# Substitutions in a minibinder against a Rhizophagus ubiquitin-like domain-containing protein

A histidine on a β-strand marks this site on the ubiquitin-like domain-containing protein from Rhizophagus. Its polar ring shares the surface with a helical stretch and with loops rich in valine and phenylalanine.

Target sequence: MANISLNCLIVLVGDFNDVQCNAVHQTITISTGQHVSDLENAIRARLELEDVPLSLYQIHPGSVQENKIDSGDPISKYYKGQPDAEFFHVTVYSH

Starting binder, 94 residues: SSYLKVAIALGRIVMIFKKYAKNVEKILEKFSDIVEKSDLSKEELELLVEKFADFLPEWAEENGHDFEDVKAKFKTLLGKYKEKGYKFPPFFLQ

Co-folded model of the target and the binder:
Amino acid sequence: MANISLNCLIVLVGDFNDVQCNAVHQTITISTGQHVSDLENAIRARLELEDVPLSLYQIHPGSVQENKIDSGDPISKYYKGQPDAEFFHVTVYSH
Amino acid sequence: SSYLKVAIALGRIVMIFKKYAKNVEKILEKFSDIVEKSDLSKEELELLVEKFADFLPEWAEENGHDFEDVKAKFKTLLGKYKEKGYKFPPFFLQ
């Protein structure tokens, strides 16, 4: 169980079309023992959103392929330790 | 799918602007690297620049930079793409 920092990319489409560009990069520190729902709540707090449904996907350096992250899963299912800080790790969509 | 490539590139650019907020020359270097490595189509780069252009004035003010100076440096950097027929917002054409 470890604290890790995840670079979350807010994808400016749909309901996020009006999000400012300076907000598209959100670094969230979370424990691998927490759940994806905790990550979602942290993202909502950063964006000052209330009860907005989010869809999160795992991404990897050099790829545009996305894998769905389920809210009920522990973070440790997708991230075993600190990923490379130079890259985005999670894409975030409204809905 | 093409929107994701632009989103990733924009996100990395914003990271660079935050990380190197006091060093415009480093930002220019990293911006150029990101654009080249992102393998964007002509239309994708035009969209990226459009989104980035909206962000630049506010960023310059917030970080104590002269906006016209920063704009001129990005205009110079983008000049090689303009020579190849890329179409960017009038903001960068002035």
């Amino acid at each position: 169980m470890a604290n890790i920092s995840l670079n979350c990319l807010i994808v400016l489409v749909g309901d996020f079309n009006d999000v400012q560009c300076n907000a598209v990069h959100q670094t969230i520190t979370i424990s691998t023992g927490q759940h994806v729902s905790d990550l979602e709540n942290a993202i909502r707090a950063r964006l000052e959103l209330e009860d907005v449904p989010l869809s999160l996907y795992q991404i990897h350096p050099g790829s545009v392929q996305e894998n769905k992250i389920d809210s009920g899963d522990p973070i440790s299912k997708y991230y075993k330790g600190q990923p490379d800080a130079e890259f985005f790790h999670v894409t975030v969509y409204s809905h | 799918s093409s929107y994701l490539k632009v989103a990733i590139a924009l996100g990395r650019i914003v990271m660079i602007f935050k990380k190197y907020a006091k060093n415009v020359e480093k930002i220019l270097e990293k911006f150029s690297d990101i654009v080249e490595k992102s393998d964007l189509s002509k239309e994708e780069l035009e969209l990226l620049v459009e989104k980035f252009a909206d962000f630049l004035p506010e960023w310059a003010e917030e970080n104590g930079h002269d906006f016209e100076d920063v704009k001129a440096k990005f205009k110079t950097l983008l000049g090689k793409y303009k020579e190849k027929g890329y179409k960017f917002p009038p903001f960068f054409l002035q």

Every structure and outcome here is a computed prediction, untested by experiment.

The starting binder engages mainly through helix 1. Its Leu4 rests on target Val64 and Glu66, its Val14 on target Asn22 and Val24, and its Met15 on target His25 and Phe88. Binder Lys18 hydrogen-bonds to the target backbone at Asn22 and His25, and binder Phe55, on helix 3, covers target Cys21 and Asn22. Each step makes a substitution in the baseline, the best binder so far, and is judged against it.

Step 1. Predicted binding after L4Y deteriorates sharply. Binder Leu4 lies against target Val64 and Glu66, whereas the tyrosine variant cannot be placed on the target with confidence. A rigid ring tipped with a hydroxyl may be too long or too polar for this spot, but there are no reliable new contacts to confirm that. Leu4 stays.

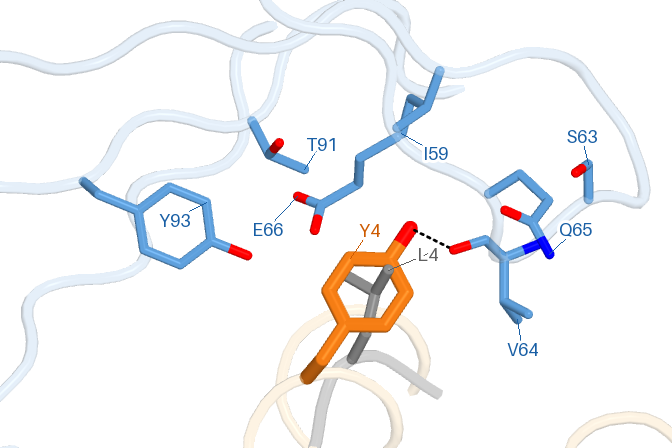
L4Y, with the old side chain in gray, the new one in orange, and target residues including Val64, Glu66 and Tyr93 in blue. Throughout, dashed lines are the polar contacts of just the one model drawn; the description keeps to bonds found in a majority of the models.

Step 2. K18Y weakens the expected affinity for the target and is dropped. The binder's lysine donates hydrogen bonds to the target backbone at Asn22 and His25, while tyrosine only grazes Asn22. A ring probably cannot reach those carbonyls as a flexible amine can, and a new contact between binder Leu10 and target Cys21 does not compensate.

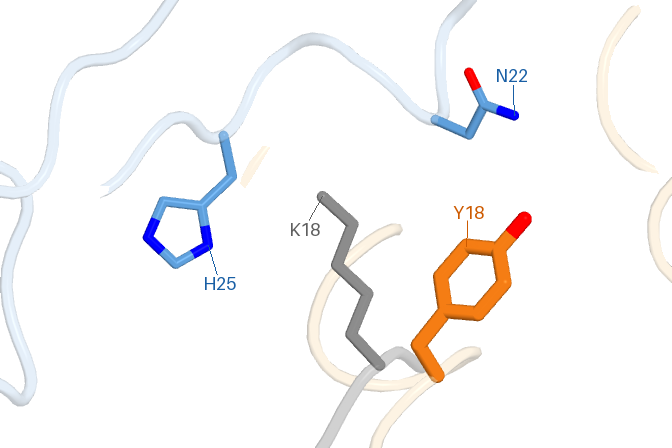
K18Y beside target Asn22 and His25.

Step 3. Calculations indicate that L4F disfavors complex formation. Phenylalanine keeps the leucine's contacts with target Val64 and Glu66 and adds Ile59, while binder Ile8 meets target Leu9. The added contacts do not explain the decline. Taken with L4Y, the result suggests that a branched aliphatic shape fits better than a ring, and the baseline keeps leucine.

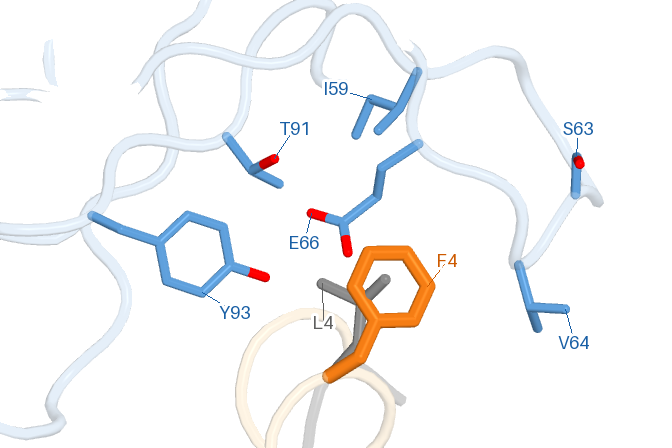
L4F among target residues including Ile59, Val64 and Glu66.

Step 4. With M15H, the binder's modelled hold on the target loosens. Methionine spans target His25 and Phe88, but histidine touches only His25, and binder Lys18 loses its bond to that residue's backbone. A short polar ring seems a poor replacement for a pliable nonpolar chain between two aromatic groups. Met15 stays.

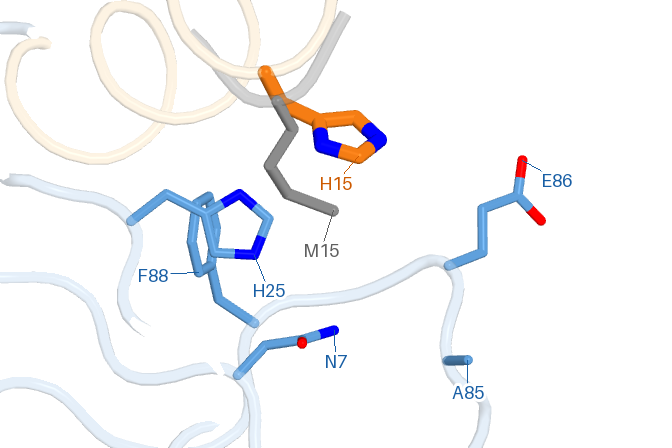
M15H with target residues including His25 and Phe88.

Step 5. Predicted binding after E58Q remains comparable, so the baseline stands. Binder Glu58, on helix 3, only brushes target Gln20, and glutamine makes no lasting contact, so this charge appears dispensable. A salt bridge forms between binder Lys19 and target Glu86 without evident benefit.

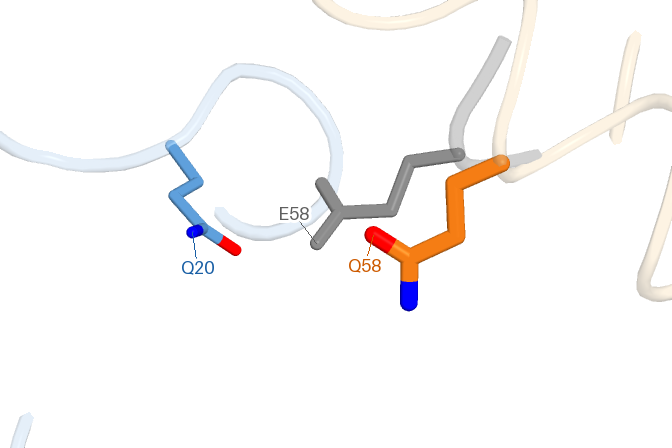
E58Q near target Gln20.

Step 6. V14T lowers the computed affinity and is not kept. Binder Val14 sits against Asn22 and Val24 in the target's helical stretch, whereas threonine merely skims target Cys21, Val24 and His25. Binder Lys18 again loses its bond to the backbone of target His25. Since valine and threonine are nearly the same size, the likely cause is the exchange of a methyl group for a hydroxyl.

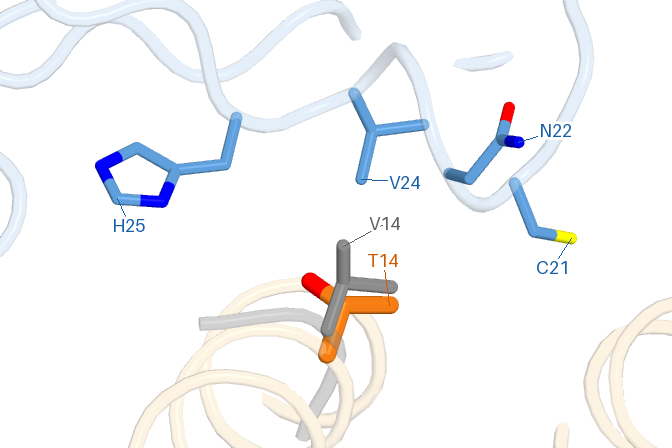
V14T with target Cys21, Asn22, Val24 and His25.

Step 7. Calculations indicate that D54E favors complex formation, and it enters the baseline. Binder Asp54, on helix 3, has no persistent target contact, while glutamate, one methylene longer, just reaches target Cys21. Elsewhere, binder Ile8 settles on target Leu9 and binder Lys19 pairs with target Glu86. Each of those two contacts also appears in an earlier step without a gain, so the contacts give no clear explanation.

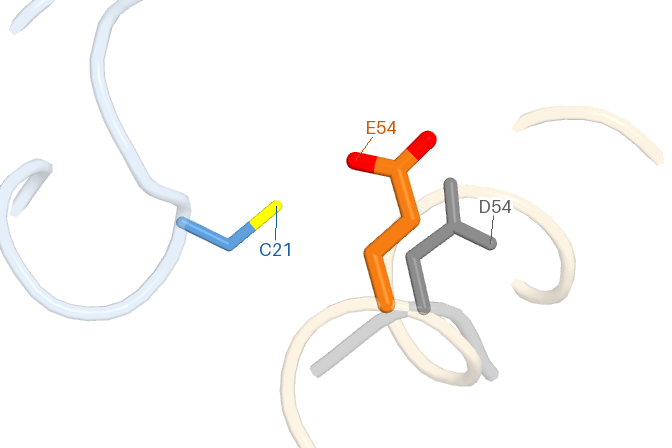
D54E near target Cys21.

Step 8. With A7R, the predicted hold loosens. Binder Ala7, on helix 1, lightly touches target Leu9 and Val11. Arginine lies along target Val11 and Phe16 and hydrogen-bonds to the backbone of target Gly14, and the binder shifts position. New contacts form, including binder Val6 with target Phe16, but binder Tyr3 leaves target Val11 and Val13, and binder Ile8 leaves target Leu9. Accommodating the long charged chain may cost more than it returns, and A7R is dropped.

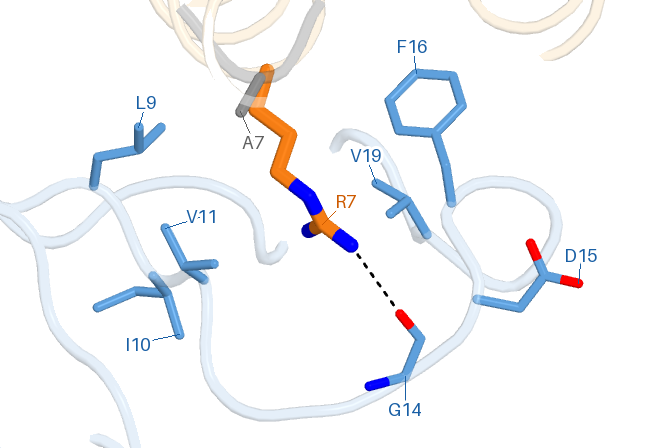
A7R among target residues including Val11, Gly14 and Phe16.

Step 9. Modelled binding after M15K deteriorates greatly. In the current baseline, binder Met15 contacts target Asn7, His25 and Phe88, whereas lysine only grazes target Ala85 and Glu86. Binder Arg12 also comes off target Phe88, and the backbone bond of binder Lys18 moves from target His25 to Asn22. Lysine is flexible like methionine, so its charge is the probable mismatch. Met15 stays.

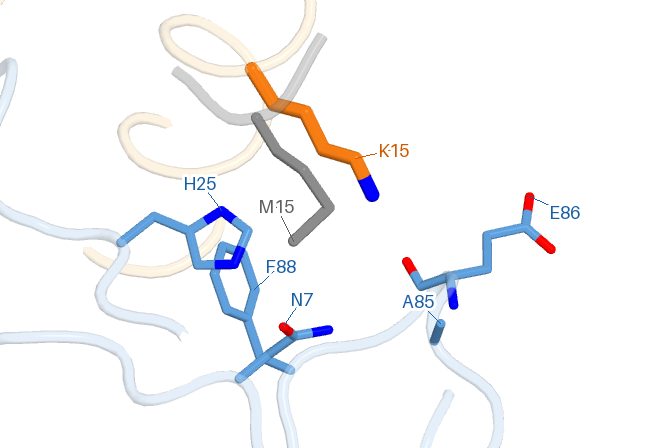
M15K with target Asn7, His25, Ala85, Glu86 and Phe88.

Step 10. A7F raises the expected affinity and joins D54E in the baseline. Where alanine hardly reaches the target, phenylalanine lies across the target loop residues Val11, Leu12 and Val13. Covering this nonpolar patch plausibly accounts for the gain. It comes even though binder Tyr3 gives up target Val11 and Val13 and the salt bridge from binder Lys19 to target Glu86 disappears.

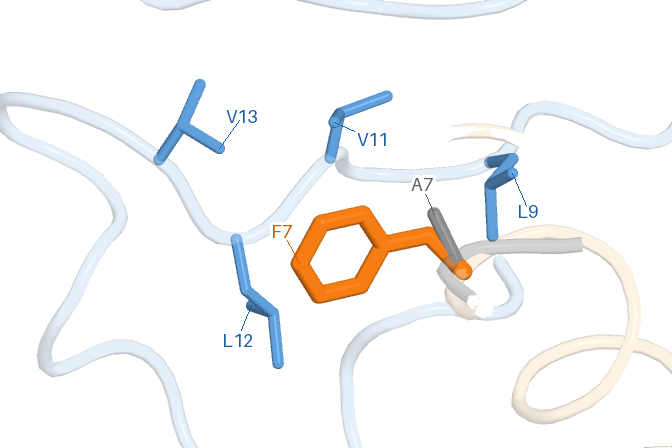
A7F with target Leu9, Val11, Leu12 and Val13.

Step 11. Calculations indicate that E54L is neutral toward complex formation, so binder Glu54 stays. Leucine loses the glutamate's faint contact with target Cys21 and finds no steady replacement. The advantage over aspartate in step 7 therefore seems to require neither that contact nor a negative charge.

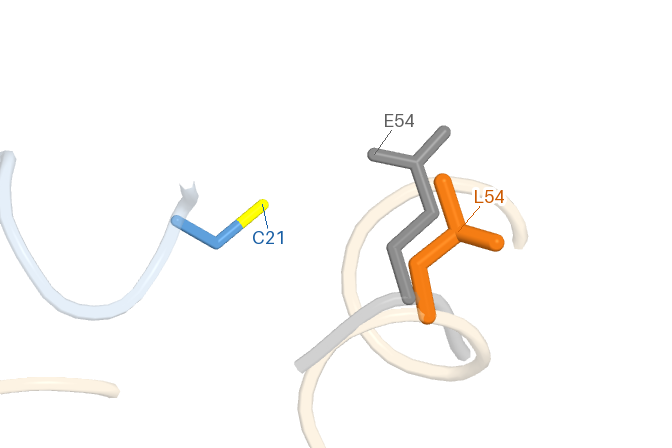
E54L near target Cys21.

Step 12. With M15E, the computed hold loosens severely. Glutamate touches and hydrogen-bonds to target His25 but gives up the methionine's contacts with target Asn7 and Phe88. Binder Arg12 loses target Phe88, binder Lys51 loses target Cys21, and binder Lys18 loses its backbone bond to target His25. Charge of either sign appears unsuitable here, even with a hydrogen-bond partner available. Met15 stays.

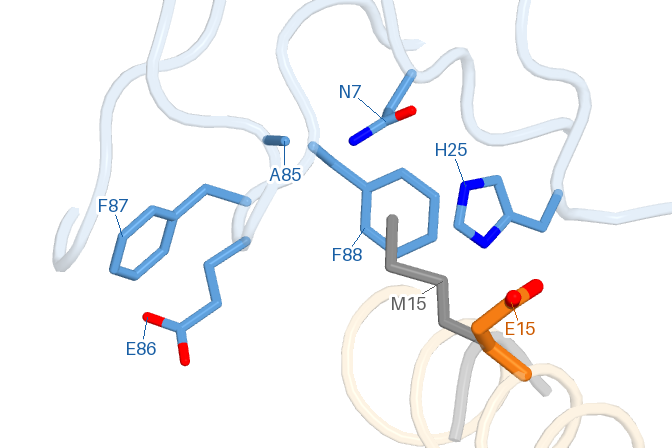
M15E among target residues including Asn7, His25 and Phe88.

Step 13. Predicted binding after F7I remains comparable, and the baseline keeps Phe7. Isoleucine contacts target Leu9 and Leu12 where the ring spans Val11 to Val13. Binder Tyr3 now leans on target Leu12 and Val13 and hydrogen-bonds to the Leu12 backbone. Nonpolar bulk seems to matter more than aromaticity, perhaps because the binder's tyrosine can cover part of the loop.

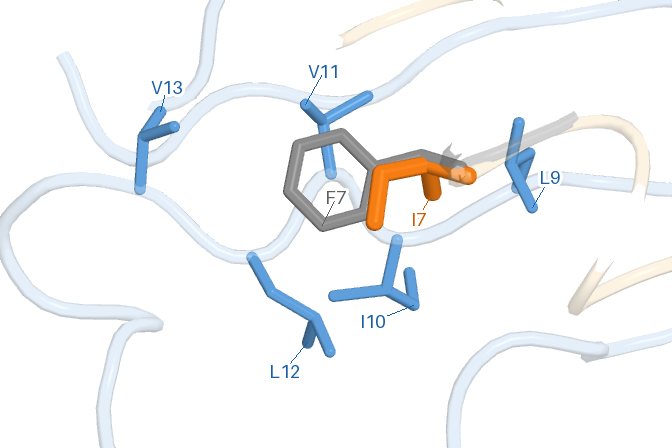
F7I beside the target segment from Leu9 to Val13.

Step 14. F7Q weakens the modelled affinity and is dropped. Glutamine keeps contact with target Val11 and Leu12 and adds a hydrogen bond to the Leu12 backbone, but it lacks the ring's contact with Val13. Binder Lys5 gains target Val64, while binder Lys51 loses target Cys21. That last loss also occurs with F7I at no cost, so a polar amide on a hydrophobic loop is the likelier cause.

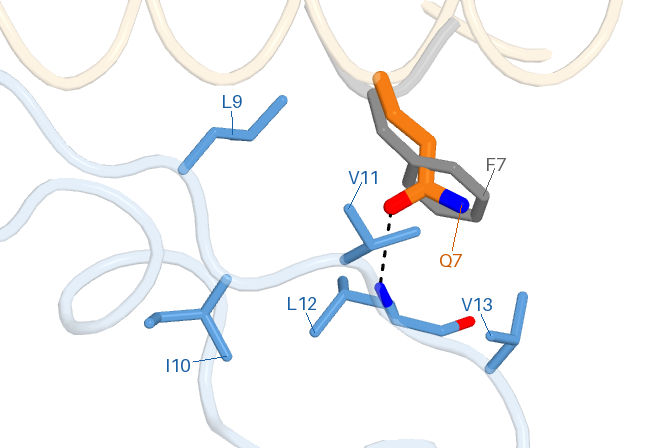
F7Q with target residues including Val11, Leu12 and Val13.

Step 15. Calculations indicate that F55S disfavors complex formation. Binder Phe55 presses on target Cys21 and Asn22, which the much smaller serine scarcely reaches. Helix 3 probably needs a large side chain to span this gap, and an added contact between binder Met15 and target Glu86 does not make up for it. Phe55 stays.

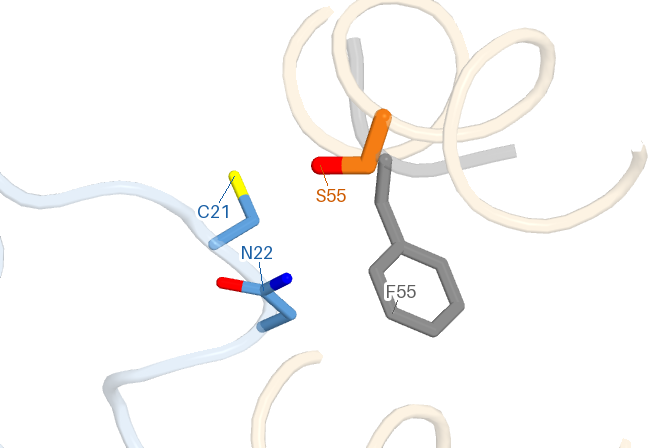
F55S beside target Cys21 and Asn22.

Step 16. With R12Y, the predicted hold tightens, and the substitution is carried forward with A7F+D54E. Binder Arg12, on helix 1, rests on target Phe88 alone. Tyrosine lies against both Phe87 and Phe88 in that target loop and hydrogen-bonds to the Phe88 backbone. It likely suits the spot by offering an aromatic face to the two rings and a polar group to the main chain, though this step does not separate those effects.

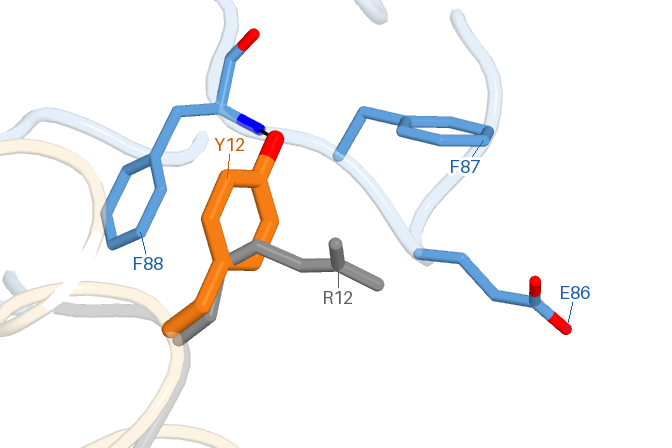
R12Y with target Glu86, Phe87 and Phe88.

Step 17. K18R leaves the expected affinity about as it is, and binder Lys18 stays. Arginine reproduces the lysine's hydrogen bonds to the backbone and side chain of target His25 and adds one to the backbone of target Asn22. Set against K18Y, this suggests that either long, cationic donor serves, with little to gain from the extra bond.

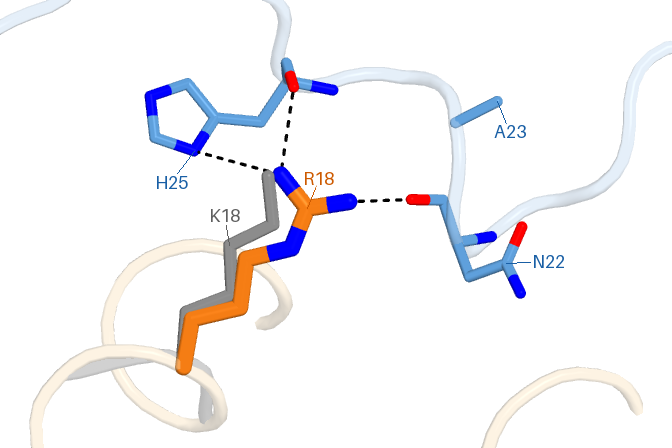
K18R with target Asn22, Ala23 and His25.

Step 18. Computed binding after V14E deteriorates sharply. In this baseline, binder Val14 contacts target Val24. Glutamate touches both target Asn22 and Val24, but binder Lys18 loses its bonds to the backbone and side chain of target His25. As with threonine, a polar group here seems to fit poorly and to disturb the lysine one helical turn away, and a full charge probably worsens both effects. Val14 stays.

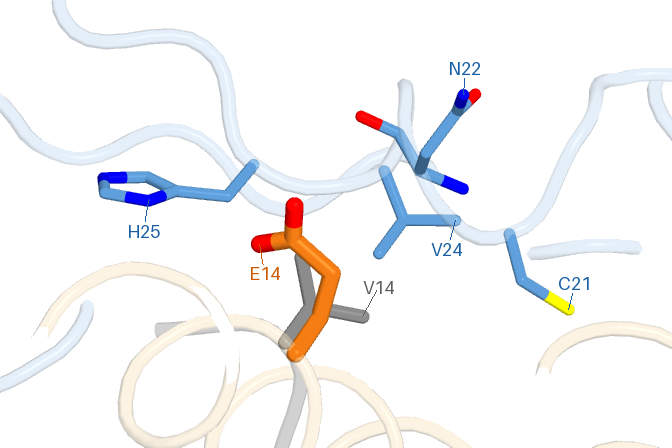
V14E with target Cys21, Asn22, Val24 and His25.

The best design overall is A7F+R12Y+D54E. It is predicted to bind far better than the starting binder, and its interface is modelled with confidence.

Final sequence: SSYLKVFIALGYIVMIFKKYAKNVEKILEKFSDIVEKSDLSKEELELLVEKFAEFLPEWAEENGHDFEDVKAKFKTLLGKYKEKGYKFPPFFLQ

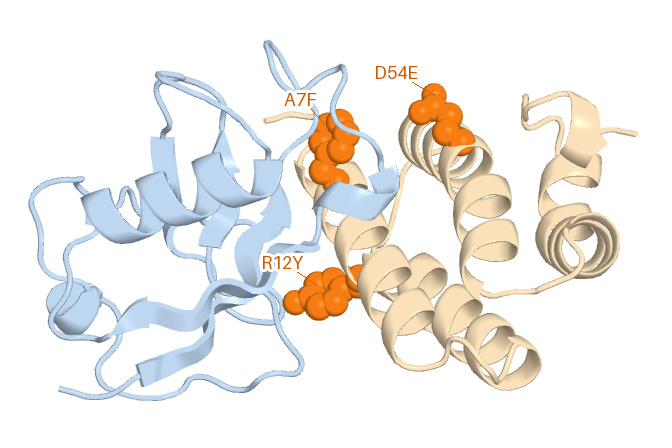
The whole final complex, with the target in pale blue, the binder in pale orange, and the side chains of A7F+R12Y+D54E as orange spheres.

The predictions favor a binder whose helix 1 presents a largely nonpolar face, supported by hydrogen bonds to the target backbone. They prefer leucine at binder position 4, against target Val64 and Glu66, with binder Ile8 also on Val64. Binder position 7 does best with phenylalanine or isoleucine at the target loop around Leu12, and position 12 with tyrosine against target Phe87 and Phe88. Around target Val24 and His25, the favored binder residues are valine at 14, methionine at 15, and lysine or arginine at 18. On helix 3, binder Phe55 supplies bulk against target Cys21 and Asn22, with binder Lys51 alongside. Glutamate or leucine is preferred to aspartate at binder position 54 for unclear reasons, and position 58 accepts glutamate or glutamine.

The predictions argue against aromatic rings at binder position 4, tyrosine at 18, a small polar residue at 55, and polar or charged side chains at 7, 14 and 15, above all a charge at 14 or 15. At those three positions, a polar side chain is predicted to weaken binding even when it gains a hydrogen bond to the target.